Designing an antibody Fv against an Arsenophonus phage transcriptional regulator

The target, a phage transcriptional regulator from Arsenophonus: MKSIDKDTPQFTLPSMIPTDIAITLSGKSKALFYYAKRFDPHFPQGVLMQHNGRSRVMYPTAEICQYFKVEA

The starting antibody Fv: VH: EVQLVESGGGLVQPGGSLRLSCAASGFSISSYGMHWVRQAPGKGLEWVAATSKILDIITYADSVKGRFTISADTSKNTAYLQMNSLRAEDTAVYYCARNDYDLPHALDYWGQGTLVTVSS VL: DIQMTQSPSSLSASVGDRVTITCRASQSIDSYLAWYQQKPGKAPKLLIYSATSLQSGVPSRFSGSRSGTDFTLTISSLQPEDFATYYCQQSYILITFGQGTKVEIK

Predicted structure:
Amino acid sequence: MKSIDKDTPQFTLPSMIPTDIAITLSGKSKALFYYAKRFDPHFPQGVLMQHNGRSRVMYPTAEICQYFKVEA
Amino acid sequence: EVQLVESGGGLVQPGGSLRLSCAASGFSISSYGMHWVRQAPGKGLEWVAATSKILDIITYADSVKGRFTISADTSKNTAYLQMNSLRAEDTAVYYCARNDYDLPHALDYWGQGTLVTVSS
Amino acid sequence: DIQMTQSPSSLSASVGDRVTITCRASQSIDSYLAWYQQKPGKAPKLLIYSATSLQSGVPSRFSGSRSGTDFTLTISSLQPEDFATYYCQQSYILITFGQGTKVEIK
């Protein structure tokens, strides 16, 4: 994303992101991310999807940003 | 040395209120999940509520939702359970316990408990 | 809605016996299971976390194992101080405890 156009805002993340990207976006440790998933019924629902030729759990980018109060 | 000390239990009539305190020492409650677990006389353990300051999480068991409020004051290193609209079935020993985020949700340290009796 | 079913509800055994307590989850909980010991009038004490990991300071006669959704606490040689009630606990979604298993010394 950063190398495509230096004037392009950082708001070009995909609408669905895999777990490792969701953890990075959240600004929390892996342990804290999973603690939230297990202890908060309002935690964003992951969906099993095909991504880069593999089945992966994917999260809506907007929901992750809203939940963790971060910008996409 | 990790310690948790509950206080605030006592005898209360149905419909009444109590506030329980859990004073922590040997660790900062801002760095751990804080939980309340209760045990009715002669019965098993029942999880009641959890709070995490880092994650801004507050979660309740269905049996207490809308009546109980968990909170934490990091400046006093103390967790609280405000219990309103108490019922006879809330009679129990109430324990506070902590949860290390790096351990899969095990409650590694518990307080001694405080007895709440709800009776006419 | 994860239910944890413990068995047996109680047992009697002699000092030196091998004791086995089981706990079944109503769905997969991965290894998010803990075992606690509770003596009369005392708070529960963590024995096992992550299904098989022994908590610091717990005697090595205690061990945990997992087969799918079936979890087992084993006491290899029962001691007089092991008279207690034992609880399993899942933490995959919130926290649910089993009903408890009371171990009585003959």

The site is mostly helical, with target L32, Y35, A36, R38 and F39 flanked by loop residues K28 and D40. Binder residues carry H: for heavy chain or L: for light chain and are numbered sequentially along each; unprefixed residues are the target's. All structures and binding outcomes here come from prediction, not measurement. Each candidate is made from and compared with the reference, the best design so far.

Q: H:L55 lies against K28, L32, Y35 and A36, and H:I57 against A36 and D40. L:L94 touches F39 and shares a backbone hydrogen bond with R38. What does H:L55S + H:I57M + L:L94V do?

A: Predicted binding is much weaker, and no reliable pose emerges. Shortening both leucines may remove useful nonpolar surface.

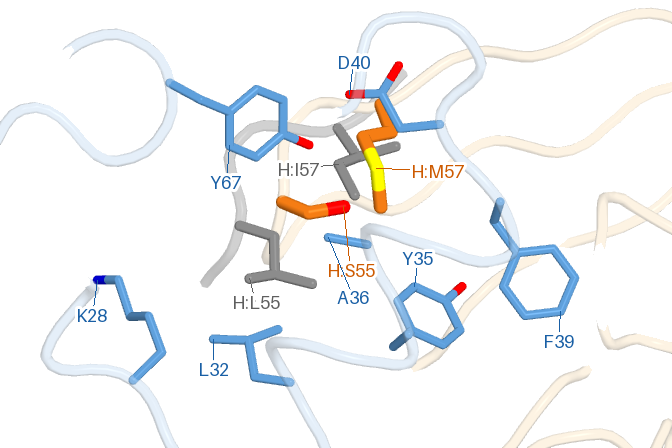
H:L55S and H:I57M near target L32, Y35, A36 and D40, with old side chains gray, new ones orange and target residues blue. In every panel, a dashed line is a polar contact in that particular model; the text goes by what most predictions agree on, which may be fewer bonds.

Q: H:T59 hydrogen-bonds to the F39 backbone and touches P41, H:N99 meets Y35, and L:I95 meets F39. How does H:T59I + H:N99L + L:I95W fare?

A: It is predicted to bind much more weakly. Its placement is uncertain, but isoleucine lacks threonine's hydrogen-bonding hydroxyl, and tryptophan may crowd F39.

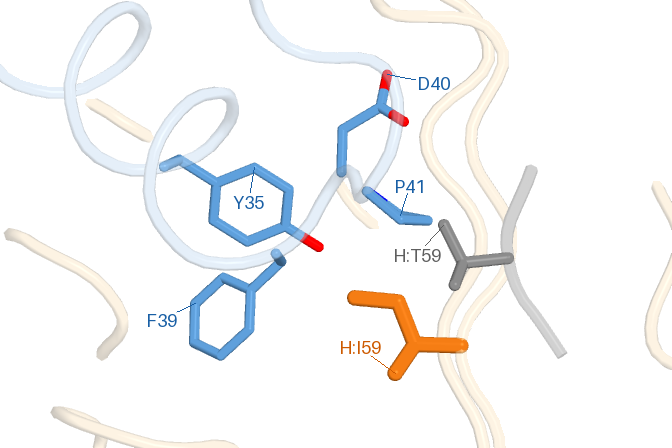
H:T59I beside target F39, D40 and P41.

Q: H:I57 rests on A36 and D40, while L:I93 only grazes R38. What follows from H:I57K + L:I93L?

A: Predicted binding is weaker. The lysine forms a salt bridge with D40 and touches Y67, L:L93 still grazes R38, and L:Y92 gains contact with R38. The charge pair may not repay the cost of shedding water and losing the A36 contact, though the mutations are not tested separately.

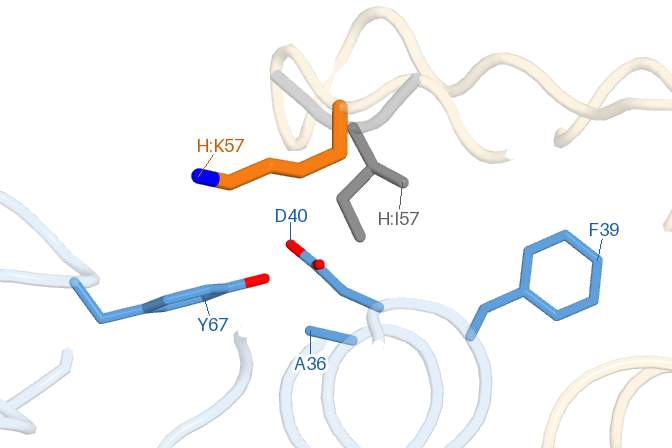
H:I57K among target A36, D40 and Y67.

Q: L:Y32 lies against R38 and hydrogen-bonds to it. What if it changes along with those same isoleucines, in H:I57A + L:Y32R + L:I93V?

A: Much weaker binding is predicted, without a dependable pose. The new arginine could repel R38, and alanine offers less surface to A36.

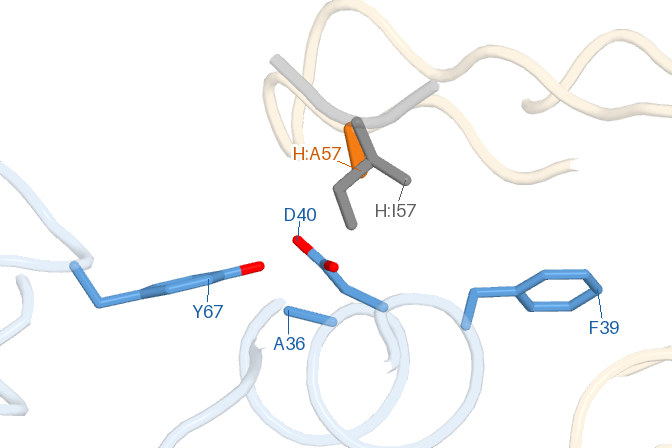
H:I57A overlaid on the reference pose, near target A36, F39 and D40.

Q: H:G33 scarcely reaches Y35, and L:I93 is just as marginal at R38. What about H:G33A + L:I93N?

A: Predicted binding is stronger, and this becomes the reference. H:A33 now sits against Y35, L:N93 stays marginal, and H:L55 loses its K28 contact. The added methyl plausibly fills a small gap beside the ring, although the asparagine may also contribute.

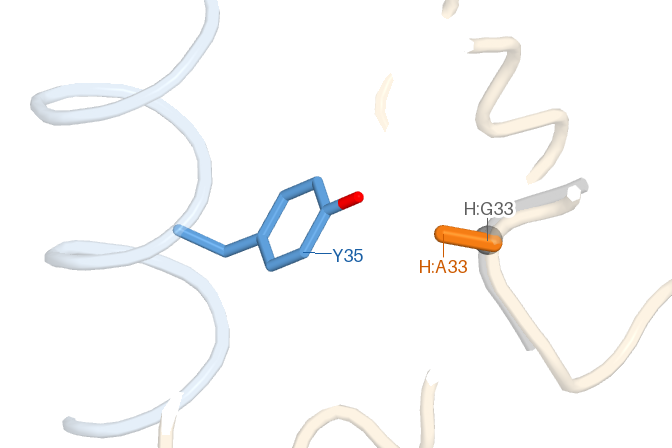
H:G33A next to target Y35.

Q: H:A33 touches Y35, H:I57 touches A36 and D40, and L:L94 engages R38 and F39. What happens with H:A33Y + H:I57M + L:L94Y?

A: Predicted binding weakens sharply, and the contacts cannot be read reliably. A space that suits a methyl may be too small for a tyrosine ring.

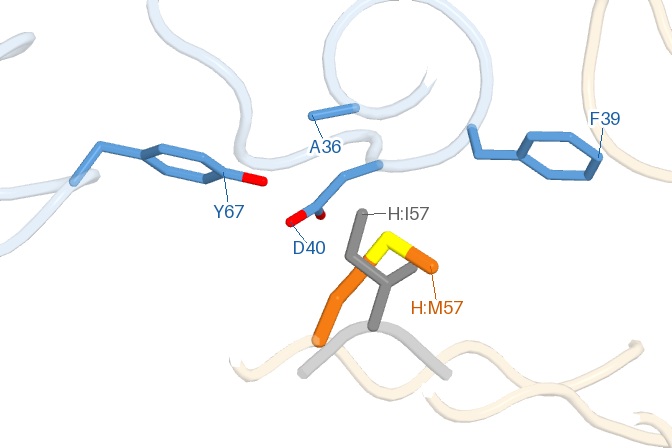
H:I57M near target A36, F39 and D40.

Q: H:L55 covers L32, Y35 and A36, H:D102 brushes A31, and L:Y92 leans on R38. How does H:L55W + H:D102L + L:Y92E compare?

A: It is far weaker in predicted binding, with no settled pose. Tryptophan may be too bulky against the helix, outweighing any attraction between glutamate and R38.

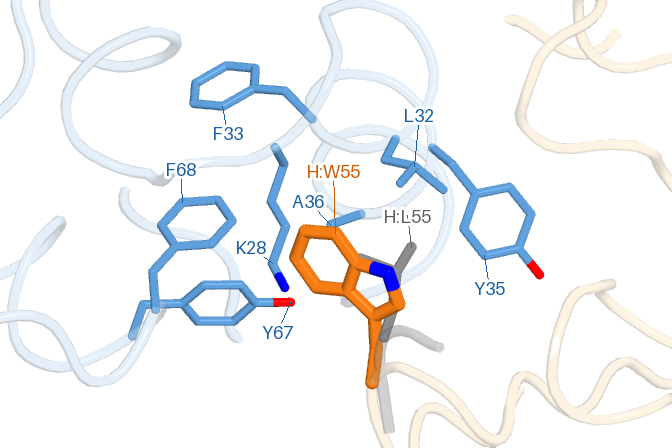
H:L55W beside target K28, L32, Y35 and A36.

Q: H:S52 has no consistent contact, while H:L55 and H:I57 together span L32, Y35, A36 and D40. What comes of H:S52E + H:L55E + H:I57Q?

A: The prediction is much weaker binding and an unresolved pose. Polar groups are probably costly to bury on this largely nonpolar patch, and the glutamates may repel D40.

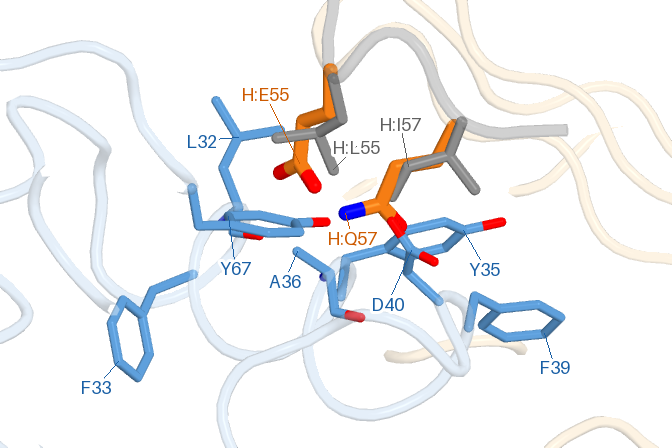
H:L55E and H:I57Q overlaid on the reference pose, near target L32, Y35, A36 and D40.

Q: In this reference H:H105 has no lasting contact, while L:L94 touches F39 and bonds to the R38 backbone. What does H:H105N + L:L94D do?

A: Binding is predicted to be much weaker. No trustworthy pose explains why, but a carboxylate is a poor substitute for leucine beside a phenyl ring.

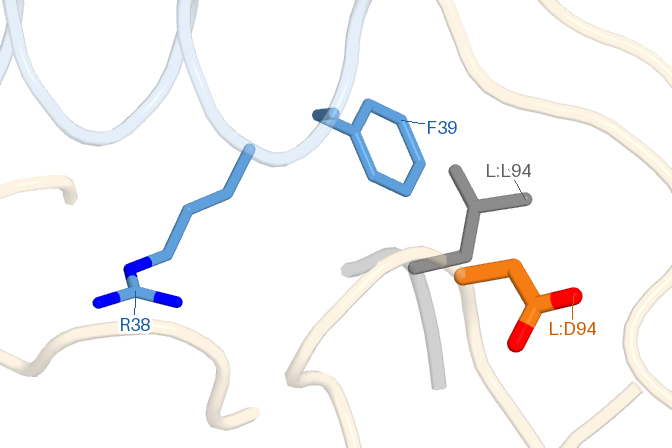
L:L94D beside target R38 and F39.

Q: H:Y101 lies against L32 and Y35, and L:I95 against F39. How does H:Y101F + L:I95H turn out?

A: Predicted binding is far weaker, and the placement is uncertain. Phenylalanine keeps the ring, so the more polar histidine near F39 is a natural suspect, but the lost hydroxyl could matter too.

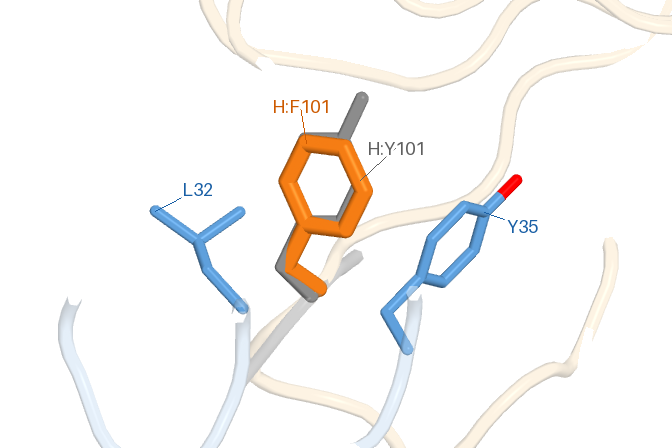
H:Y101F near target L32 and Y35.

Q: Neither H:S31 nor L:S31 regularly meets the target, while H:I57 rests on A36 and D40. What about H:S31D + H:I57F + L:S31N?

A: This candidate has stronger predicted binding and becomes the reference. H:F57 contacts Y35, F39 and D40, while both residues at position 31 stay out of steady contact. Aromatic packing is a plausible cause, though indirect effects of the other mutations cannot be excluded.

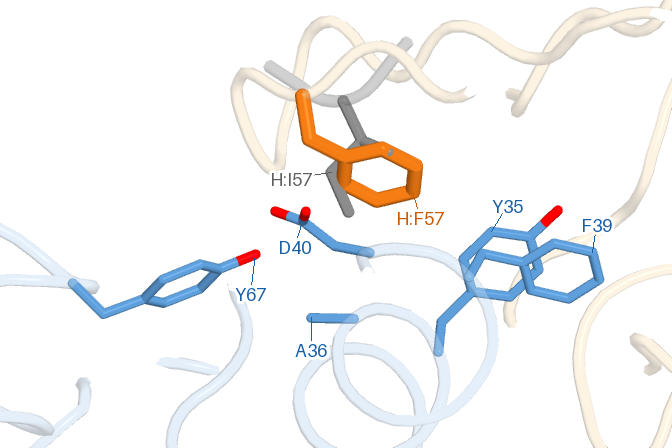
H:I57F among target Y35, A36, F39 and D40.

Q: H:F57 meets Y35, F39 and D40, and H:T59 bonds to the F39 backbone and touches P41. What results from H:F57N + H:T59M?

A: Much weaker binding is expected, and the complex cannot be placed with confidence. Removing both the ring and the hydroxyl probably loosens the hold around F39.

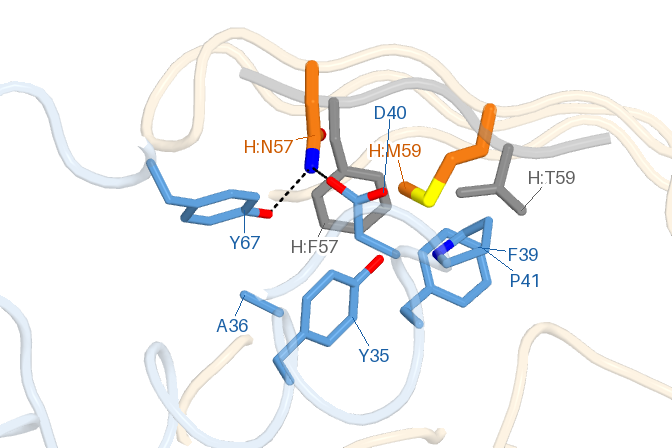
H:F57N and H:T59M near target Y35, F39, D40 and P41.

Q: H:F57 still meets Y35, F39 and D40, H:P104 touches Y35, and H:H105 has no stable partner. How does H:F57I + H:P104H + H:H105S fare?

A: Predicted binding is stronger, and all three mutations enter the reference. H:S105 hydrogen-bonds to R38 and touches F39, H:I57 meets A36, F39 and D40, and H:H104 grazes R38. Elsewhere, H:W47 and H:T59 settle against F39, and H:S52 against Y35. Lost are the H:H35 hydrogen bond to Y35, a salt bridge from H:D56 to K69, and the H:T59 contact with P41. A closer fit around R38 and F39 seems to outweigh these losses; it does not follow that isoleucine alone beats phenylalanine.

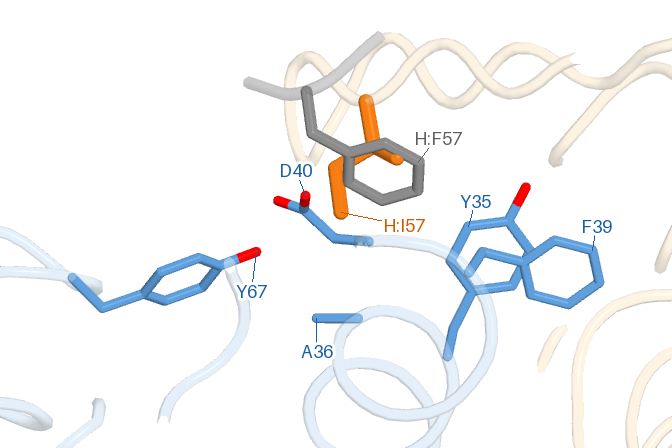
H:F57I among target Y35, A36, F39 and D40.

Q: H:S105 bonds to R38 and touches F39, while L:Y92 now only skims R38. What happens with H:S105I + L:Y92P?

A: Predicted binding becomes much weaker. H:I105 contacts Y35 and F39, but R38 loses its hydrogen bonds to the serine and to the backbones of L:S91 and L:L94. Proline may reshape that light-chain loop, or isoleucine may displace R38.

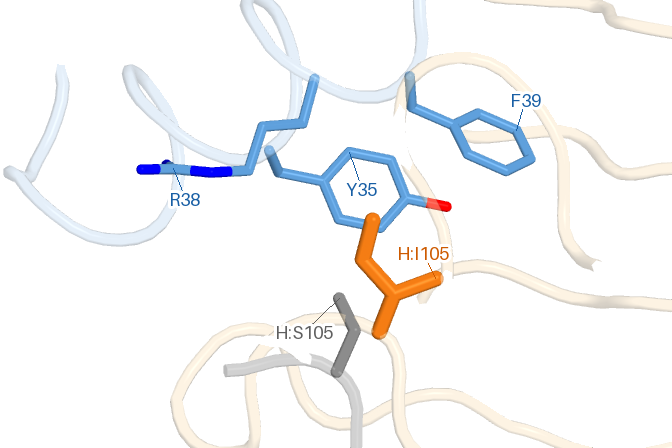
H:S105I beside target Y35, R38 and F39.

Q: L:S91 and L:L94 both hydrogen-bond to R38 through their backbones, and the leucine also meets F39. What does L:S91T + L:L94N do?

A: It gives far weaker predicted binding. Both bonds disappear, L:T91 hardly reaches R38, and L:N94 only brushes F39. H:S52 also loses Y35, and H:I57 loses F39. Even backbone bonds appear to depend on side chains that hold the loop in place.

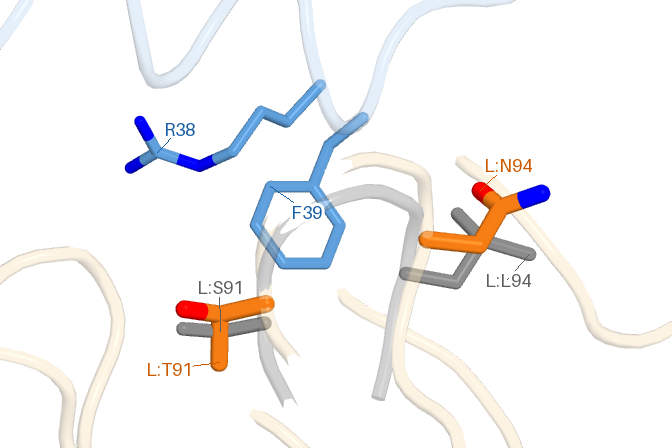
L:S91T and L:L94N near target R38 and F39.

The best design overall comes from the H:F57I + H:P104H + H:H105S candidate. Relative to the start it carries H:S31D + H:G33A + H:P104H + H:H105S + L:S31N + L:I93N. Its predicted binding is much stronger than the start's, and its interface is modelled with confidence.

Its sequence: VH: EVQLVESGGGLVQPGGSLRLSCAASGFSISDYAMHWVRQAPGKGLEWVAATSKILDIITYADSVKGRFTISADTSKNTAYLQMNSLRAEDTAVYYCARNDYDLHSALDYWGQGTLVTVSS VL: DIQMTQSPSSLSASVGDRVTITCRASQSIDNYLAWYQQKPGKAPKLLIYSATSLQSGVPSRFSGSRSGTDFTLTISSLQPEDFATYYCQQSYNLITFGQGTKVEIK

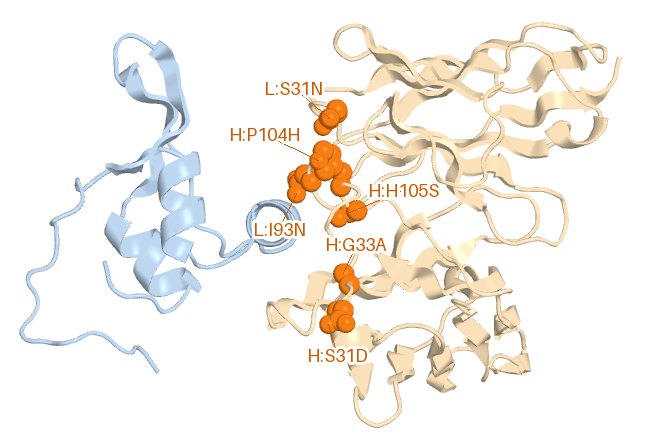
The whole final complex, with the target pale blue, the binder pale orange and side chains that differ from the start as orange spheres.

The predictions favor a binder that covers the helix with well-fitted, mostly nonpolar side chains and offers hydrogen bonds to R38. H:I54, H:L55 and H:Y101 cover the L32 and Y35 patch, with small H:A33 and H:S52 beside Y35. Around F39 they favor aliphatic L:L94 and L:I95, isoleucine or phenylalanine at H:57, and H:T59 to bond with the backbone, supported by H:H35, H:W47 and H:A50. At R38 they favor a small hydroxyl side chain at H:105, the ring of L:Y32, and intact backbone bonds from L:S91 and L:L94.

The predictions disfavor charged or polar replacements at H:55, H:57, L:94 and L:95, large rings at H:33, H:55, L:94 and L:95, positive charge at L:32, and changes that disturb the light-chain loop at R38. Because every candidate combines mutations, these preferences are inferences from the overall pattern.